The target is the tellurite resistance protein TehB from Pseudomonadota.

Target sequence: MFLQAETIPGLIDNMQRCTKPGGYNLIVAAMNTEDYPCNVGFPFAFKNRELSGYYAGWEQLKYNEDVGELHRTDAQGNRIKLRFATLLARKPA

Starting nanobody, numbered sequentially like the target: EVQLVESGGGLVQAGGSLRLSCVASGIIDSDSLMAWYRQPPGNERDWVATIRNGKTTYADSVKGRFTVSRDNAKNTLYLQMNSLEPEDTATYYCWDFGASIWGQGTLVTVSS

In silico complex, binder last:
């Protein structure tokens, strides 16, 4: 995700408003966490529980912060690992 | 149209407490999601806490020290900040998701 941090709440709000009752949002986004810092220059990355918090009151069918890999490698040739916030949520009726 | 106004910032010594307020000057949805953010000097705006219908979520760095609450009768969002540390120094902003607006911010400076 390449958007500036101050625009993200507005983006989330717009996605939520534009979803019909009973509709879904699906988001996968990089995180910046203490155990897996995001050092790849993304202008924004979610903190632990931040994305889940934005969907308070929705039915959260799926939420995890699992470790994933980028297709990029570091200077030692190792795949770069980050946590990713994955959310599938259904808007209440 | 809605305006959000933060207040309660100031200079405080480490270990101290402050209570921030965010007052809405228009009608906001009583079950809207509201949040606190902070922007340290020279850094990006960073999420602090979120509240909706009494359900709260906190960033790890403030969990256990900060408490968010909301008084719908007064259209006011609060942030109680305890055990303040120099790294809590920032301009604090509130956000209301229904209104999709930022307040102007209130500066908190925590000195050692």
């Amino acid at each position: 995700m390449f958007l500036q941090a101050e625009t993200i709440p507005g983006l989330i709000d717009n996605m939520q408003r534009c979803t019909k009752p009973g509709g879904y949002n699906l988001i996968v986004a990089a995180m910046n966490t203490e155990d897996y810092p995001c050092n790849v220059g993304f202008p924004f990355a979610f903190k632990n529980r931040e994305l889940s918090g934005y969907y308070a009151g929705w039915e959260q069918l799926k939420y995890n912060e699992d470790v994933g890999e980028l297709h990029r490698t570091d200077a030692q040739g190792n795949r770069i690992k980050l946590r990713f916030a994955t959310l599938l949520a259904r808007k209440p009726a | 149209e809605v305006q959000l106004v933060e207040s309660g910032g100031g200079l405080v010594q480490a270990g101290g407490s402050l209570r921030l307020s965010c007052v809405a000057s228009g009608i906001i949805d009583s079950d809207s999601l509201m949040a606190w953010y902070r922007q340290p000097p020279g850094n990006e705006r960073d999420w602090v806490a979120t509240i909706r219908n009494g359900k709260t979520t906190y960033a790890d760095s403030v969990k256990g020290r900060f408490t968010v609450s909301r008084d719908n009768a007064k259209n006011t969002l609060y942030l109680q900040m305890n055990s303040l540390e120099p790294e809590d120094t920032a301009t604090y902003y509130c956000w209301d998701f229904g209104a999709s607006i930022w307040g102007q911010g209130t500066l908190v400076t925590v000195s050692s």

All structures and binding outcomes here are computer predictions, not measurements.

The first round makes the replacement L33V in the binder's CDR1. Against the target, this variant shows a large loss in predicted affinity. L33 rests against target Y54, whereas with valine the model finds no reliable binding arrangement. Valine is shorter and branches nearer the backbone, so it may fill this space poorly in the surroundings the starting design provides. The starting design remains the parent sequence.

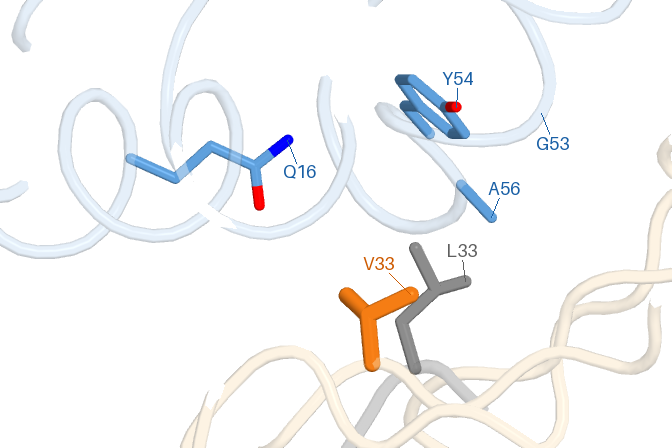
L33V beside target Q16, G53, Y54 and A56, with the old side chain in gray, the new one in orange and target residues in blue. In every panel, a dashed line is a polar contact in that particular model; only those that persist from model to model count as bonds in the text.

Round 2 combines T57V in CDR2 with G98R and S100Q in CDR3. The variant's predicted grip neither tightens nor loosens appreciably. As the binder shifts, V57 keeps contact with target G53 and trades R49 for A56. R98 forms a salt bridge with target D13 but also lies against the like-charged R17. Q100 gives up serine's hydrogen bonds to those residues, instead touching target P9 and bonding to the G10 backbone. The gains and losses may cancel, and the parent sequence stands.

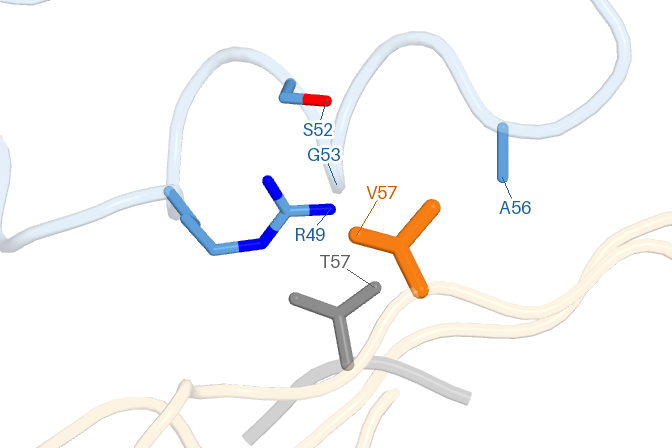
T57V with target R49, S52, G53 and A56.

Round 3 tests T50D in CDR2. Engagement with the target is predicted to fade sharply, and the replacement is dropped. T50 only grazes target G53 and Y54, yet the aspartate variant has no convincing docked position. A plausible cause is the cost of burying a negative charge against an uncharged patch of helix.

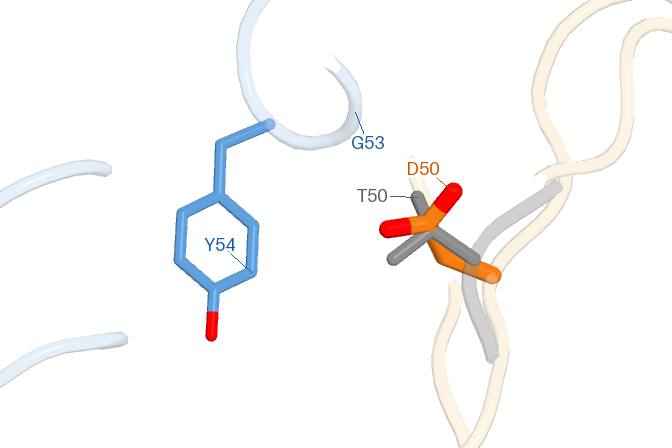
T50D laid onto the parent's pose, near target G53 and Y54.

Round 4 introduces G98T in CDR3. Its predicted effect is reduced engagement relative to the parent sequence. Glycine lightly brushes target D13, and threonine does little more, skimming D13 and R17. The contacts do not explain the decline, although a branched residue may restrict the loop while earning no firm interaction in return. G98 stays.

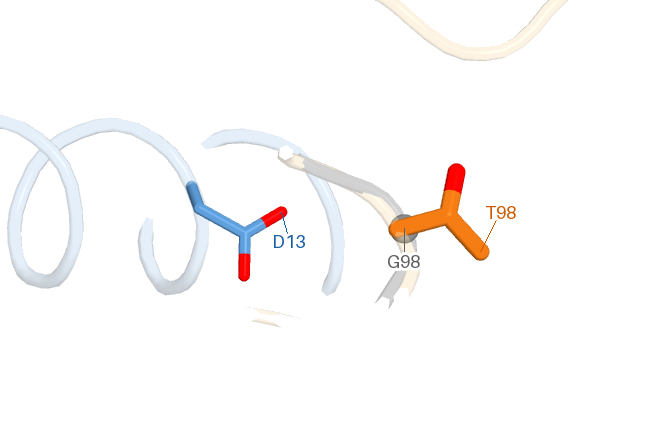
G98T beside target D13.

Round 5 brings together T57R and Y58W in CDR2 and G98L in CDR3. The set is worth a look because it severely impairs predicted binding. In the parent, T57 lies against target R49 and G53, the Y58 backbone hydrogen-bonds to R49, and G98 sits at the edge of D13. The variant cannot be placed with confidence. Every replacement adds bulk, and R57 may be repelled by target R49, but their effects cannot be separated. None is kept.

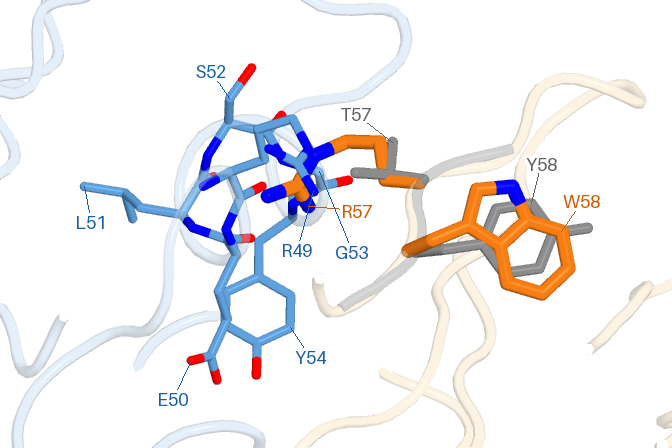
T57R and Y58W laid onto the parent's pose, near target R49, S52 and G53.

Round 6 makes T57V in CDR2 and F97M and S100Q in CDR3. Together they strengthen predicted binding. V57 leaves target R49 and settles on S52, G53 and A56, small residues suited to a compact nonpolar partner. M97 retains phenylalanine's contacts with target I12, D13 and Y54 but releases P9, while Q100 exchanges serine's hydrogen bonds for contact with target P9 and G10. The binder shifts, and its framework gains hydrogen bonds from Y37 to target E50 and from E44 to target N32.

Round 2 shared T57V and S100Q without a gain, which suggests that flexible methionine helps, but that variant also carried G98R, so the credit is uncertain. All three replacements enter the new parent sequence.

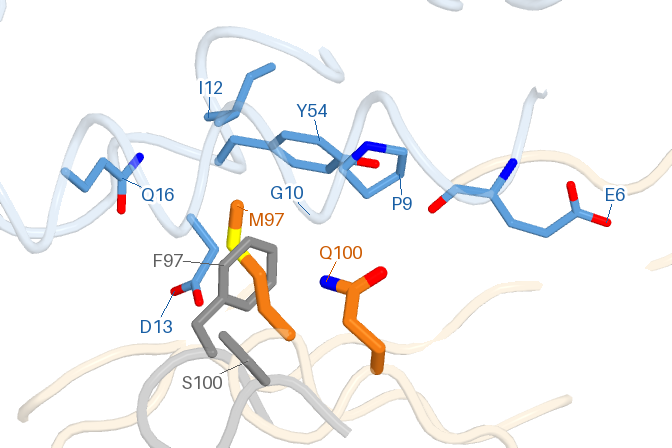
F97M and S100Q with target P9, G10, I12, D13 and Y54.

Round 7 tries L33Y in CDR1 with W95D and Q100T in CDR3. The result is a large loss in predicted affinity, and the set is discarded. In the parent, L33 and W95 both meet target Y54, W95 also covers P9, and Q100 touches P9 and G10. No dependable complex emerges for the variant. Exchanging a broad aromatic surface for a small charged group at 95 is a reasonable suspect, though tyrosine could also crowd position 33.

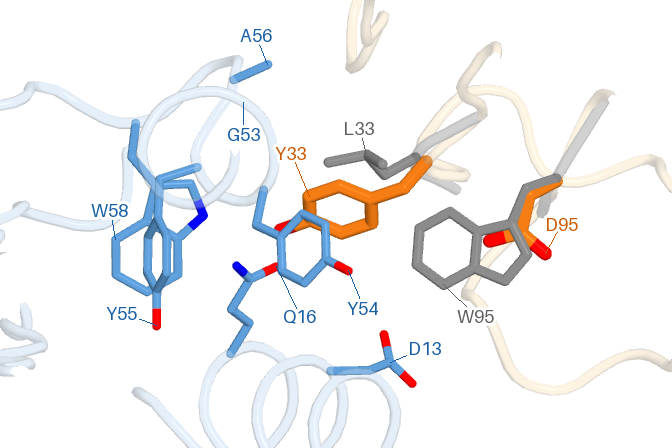
L33Y and W95D laid onto the parent's pose, near target D13, Q16, G53 and Y54.

Round 8 makes the single CDR3 replacement A99L. The modelled grip on the target tightens. Neither alanine nor leucine touches the target consistently, and elsewhere a backbone hydrogen bond from binder R45 to target K47 disappears, so the contacts leave the gain unexplained. Leucine may act indirectly on the shape of the loop. L99 joins the parent sequence.

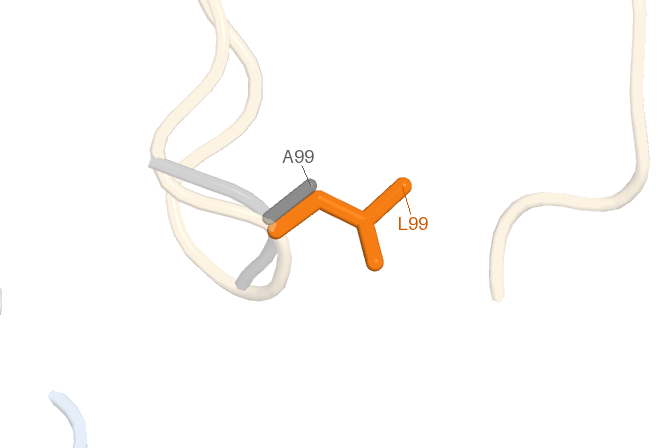
A99L, with no target residue close enough to be drawn.

Round 9 combines T50Y and V57N in CDR2 with Q100M in CDR3. Predicted engagement fades steeply. The parent's T50 and V57 both lie against target G53, and Q100 against P9 and G10, but the variant has no well-defined placement. Glycine lets a partner approach the helix closely, so tyrosine may be too large here, while asparagine makes the contact at 57 polar. Neither idea is tested alone, and the parent sequence is retained.

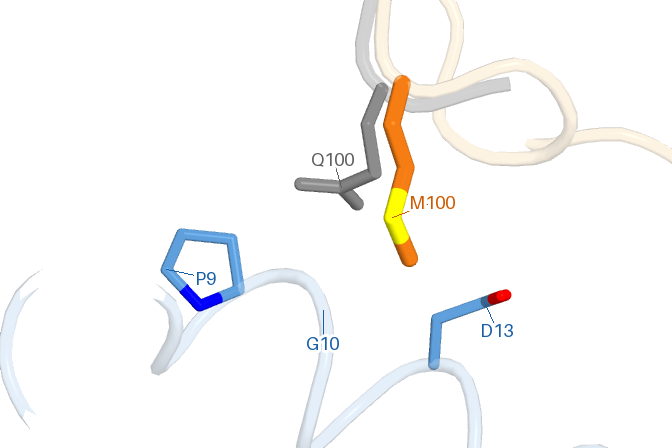
Q100M laid onto the parent's pose, near target P9, G10 and D13.

Round 10 introduces L33F in CDR1 and V57K and Y58K in CDR2. Relative to the parent sequence, computed engagement is greatly reduced. The parent's L33 meets target Y54, V57 covers S52, G53 and A56, and Y58 skims R49. The variant does not dock convincingly, perhaps because the lysines bring positive charge toward target R49, or because phenylalanine is too bulky beside Y54. These replacements are set aside.

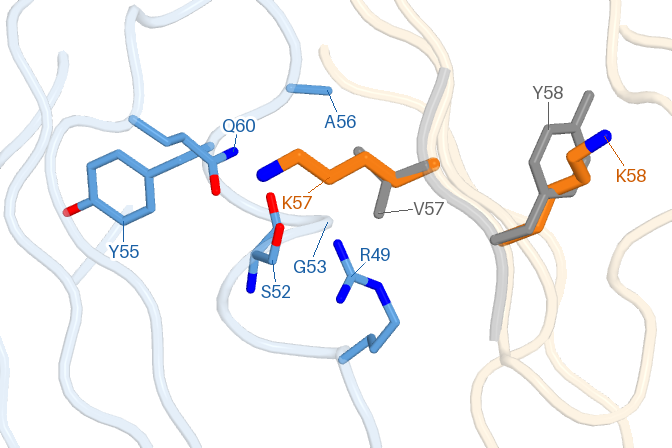
V57K and Y58K laid onto the parent's pose, near target R49, S52, G53 and A56.

Round 11 tests L33V in CDR1, T50F in CDR2 and G98D in CDR3. The combination deserves attention because it greatly impairs predicted binding. F50 extends threonine's contact with target G53 to Y54, while V33 only grazes the Y54 ring that leucine rested on. D98 forms a salt bridge with target R17 but sits near the like-charged D13. The framework hydrogen bonds from Y37 to target E50 and from E44 to target N32 are lost, suggesting that the new contacts come at the expense of the wider fit. The parent sequence is unchanged.

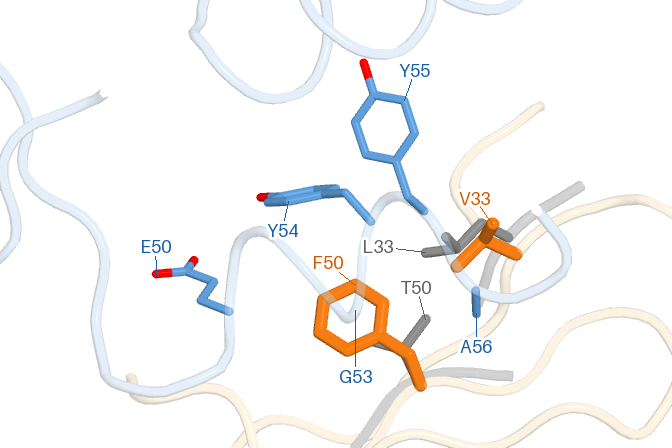
T50F and L33V with target E50, G53, Y54 and A56.

Round 12 makes R52L and K55Y in CDR2 and G98A in CDR3. They markedly weaken predicted binding and are not carried forward. In the parent, R52 hydrogen-bonds to target Q16 and the A56 backbone, K55 touches target G57, and G98 brushes D13 and R17. The model cannot settle on a position for the variant. Leucine cannot supply arginine's hydrogen bonds, though the other replacements may contribute too.

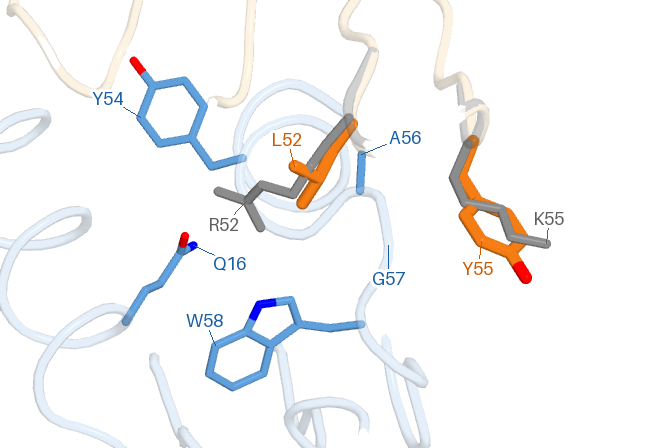
R52L and K55Y laid onto the parent's pose, near target Q16, A56 and G57.

Round 13 changes only one CDR2 residue, with R52M. This variant shows a large loss in computed affinity, with no trustworthy bound arrangement. Methionine is long and flexible and could in principle lie against target A56 as arginine does, but it cannot donate hydrogen bonds to that backbone or to Q16. The isolated replacement suggests that arginine's charged, hydrogen-bonding tip is what matters. R52 stays.

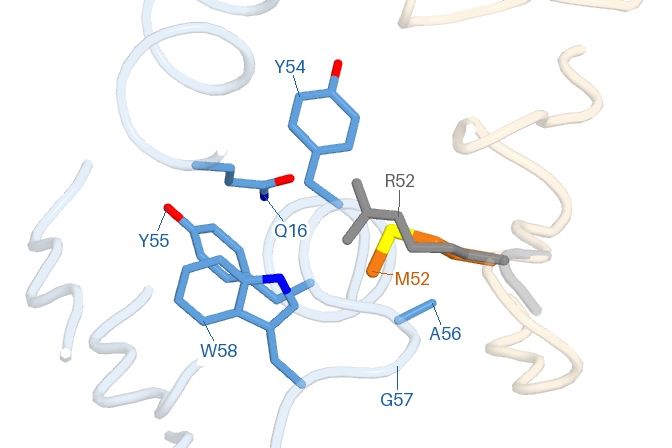
R52M laid onto the parent's pose, near target Q16, Y54, A56 and G57.

Round 14 combines L33V in CDR1, T50A in CDR2 and G98R in CDR3. The predicted grip tightens. V33 keeps leucine's contact with target Y54, and A50 keeps threonine's with G53. Where glycine hardly reached, R98 lies along target D13 and R17 and forms a salt bridge with D13, despite R17's like charge. Binder D46 loses its salt bridge to target K47, and Q100 loses touch with G10.

L33V fared badly alone and in round 11, and G98R came with no net gain in round 2, so context evidently matters. The smaller residues at 33 and 50 may let the binder seat closely together, but no replacement can take sole credit. All three pass into the parent sequence.

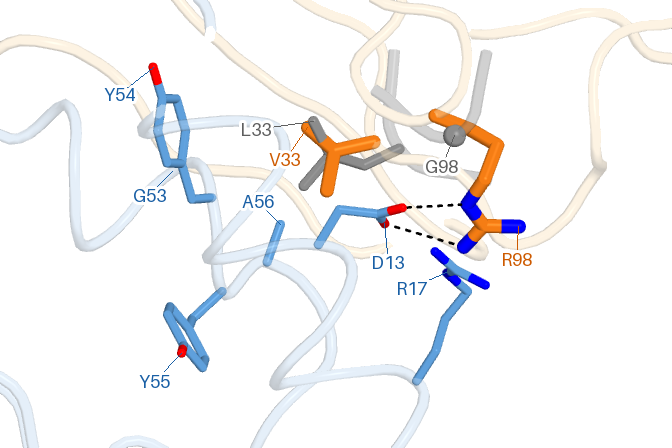
L33V and G98R with target D13, R17, G53 and Y54.

Round 15 tries A59Y in CDR2 with R98H and Q100M in CDR3. Engagement is predicted to fade. Y59 makes firmer contact with target N48 than alanine did, and M100 touches G10 as well as P9. However, H98 offers target D13 a hydrogen bond in place of a salt bridge, binder E44 loses its bond to target N32, and V57 slips from A56 toward R49. These losses may outweigh the added packing, and the parent sequence stands.

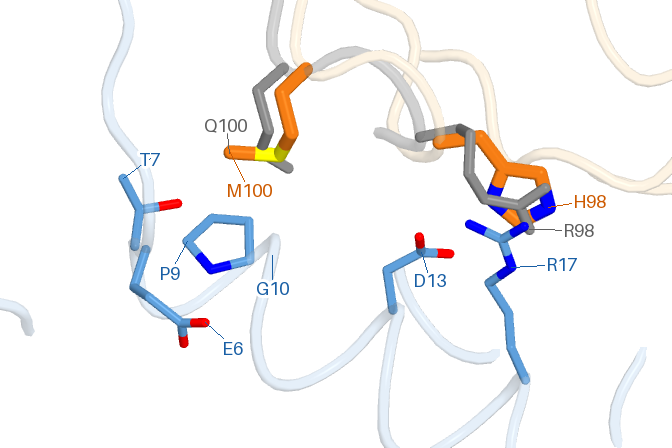
R98H and Q100M with target P9, G10, D13 and R17.

Round 16 introduces R52I and V57L in CDR2 and Q100M in CDR3. Predicted engagement falls far below that of the parent sequence, and no credible complex forms. Isoleucine cannot reproduce R52's hydrogen bonds to target Q16 and A56, consistent with round 13. That loss may be enough, so little can be concluded about leucine over target S52, G53 and A56, or methionine beside P9. None is kept.

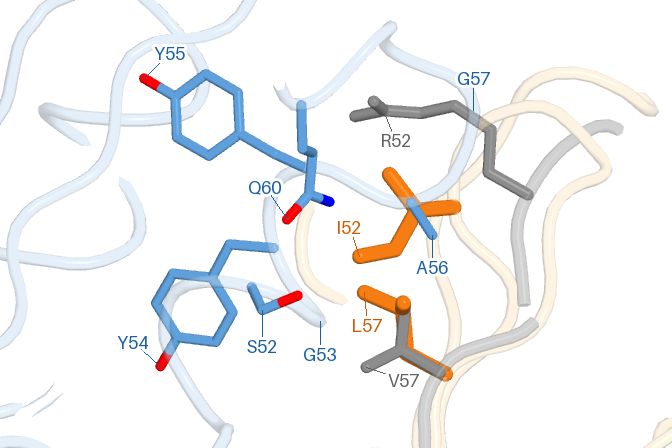
R52I and V57L laid onto the parent's pose, near target S52, G53, A56 and G57.

Round 17 makes K55R, V57I and Y58T, all in CDR2. The set is worth a look because it leaves predicted binding about where it was. R55 touches target G57 as lysine did, I57 keeps valine's contacts and adds target R49, and T58 skims R49 much like tyrosine. Binder Y37 loses its hydrogen bond to target Y54. These largely similar contacts suggest some tolerance here, but the parent sequence is retained.

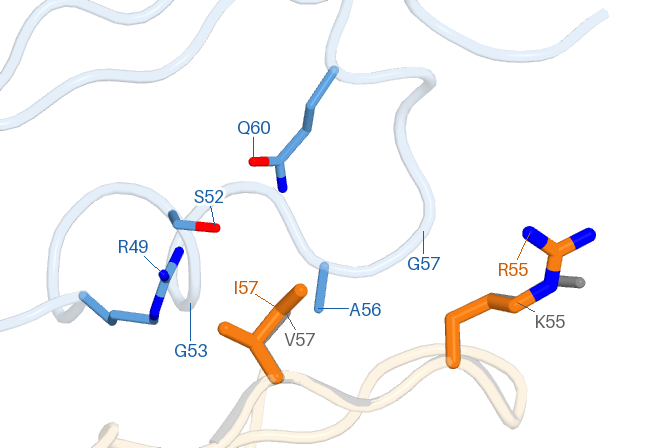
V57I and K55R with target R49, S52, G53, A56 and G57.

The best design is the round 14 variant, carrying L33V, T50A, T57V, F97M, G98R, A99L and S100Q. It is predicted to bind far better than the starting design, with a confidently modelled interface.

Final sequence: EVQLVESGGGLVQAGGSLRLSCVASGIIDSDSVMAWYRQPPGNERDWVAAIRNGKTVYADSVKGRFTVSRDNAKNTLYLQMNSLEPEDTATYYCWDMRLQIWGQGTLVTVSS

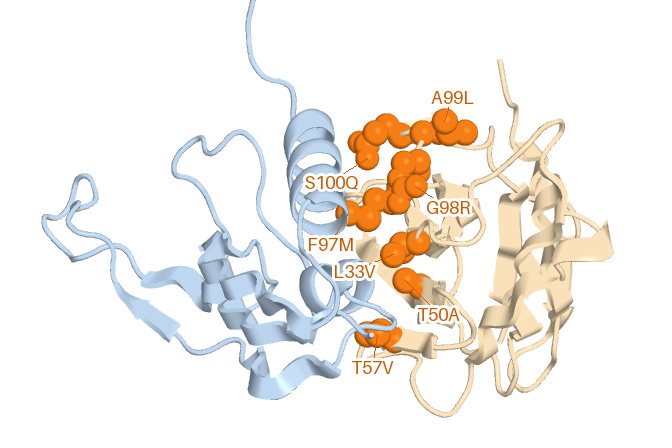
The final complex, with the target in pale blue, the binder in pale orange and side chains that differ from the start as orange spheres.

The predictions favor a binder that fits closely against the target's two helical patches. Target Y54 is met by nonpolar V33, W95 and M97 and a hydrogen bond from Y37, with W95 and Q100 covering target P9. Over target G53, the preference is for a small residue at binder position 50 and valine, or perhaps isoleucine, at 57. Valine at 33 is favored only in the company of A50 and R98, and leucine at 99 helps without a steady contact.

Around this core, the predictions favor arginine at 52, bonding to target Q16 and the A56 backbone, and accommodate arginine at 98, paired with target D13. The framework contributes too: Y37 and W47 meet target E50, while acidic E44 and D60 pair with target K47 and R49. The changes to avoid are a nonpolar residue at 52 and aspartate at 50. On weaker evidence from combined replacements, the predictions also disfavor aromatic residues at 33 or 50, positive charge at 57 and loss of the tryptophan at 95.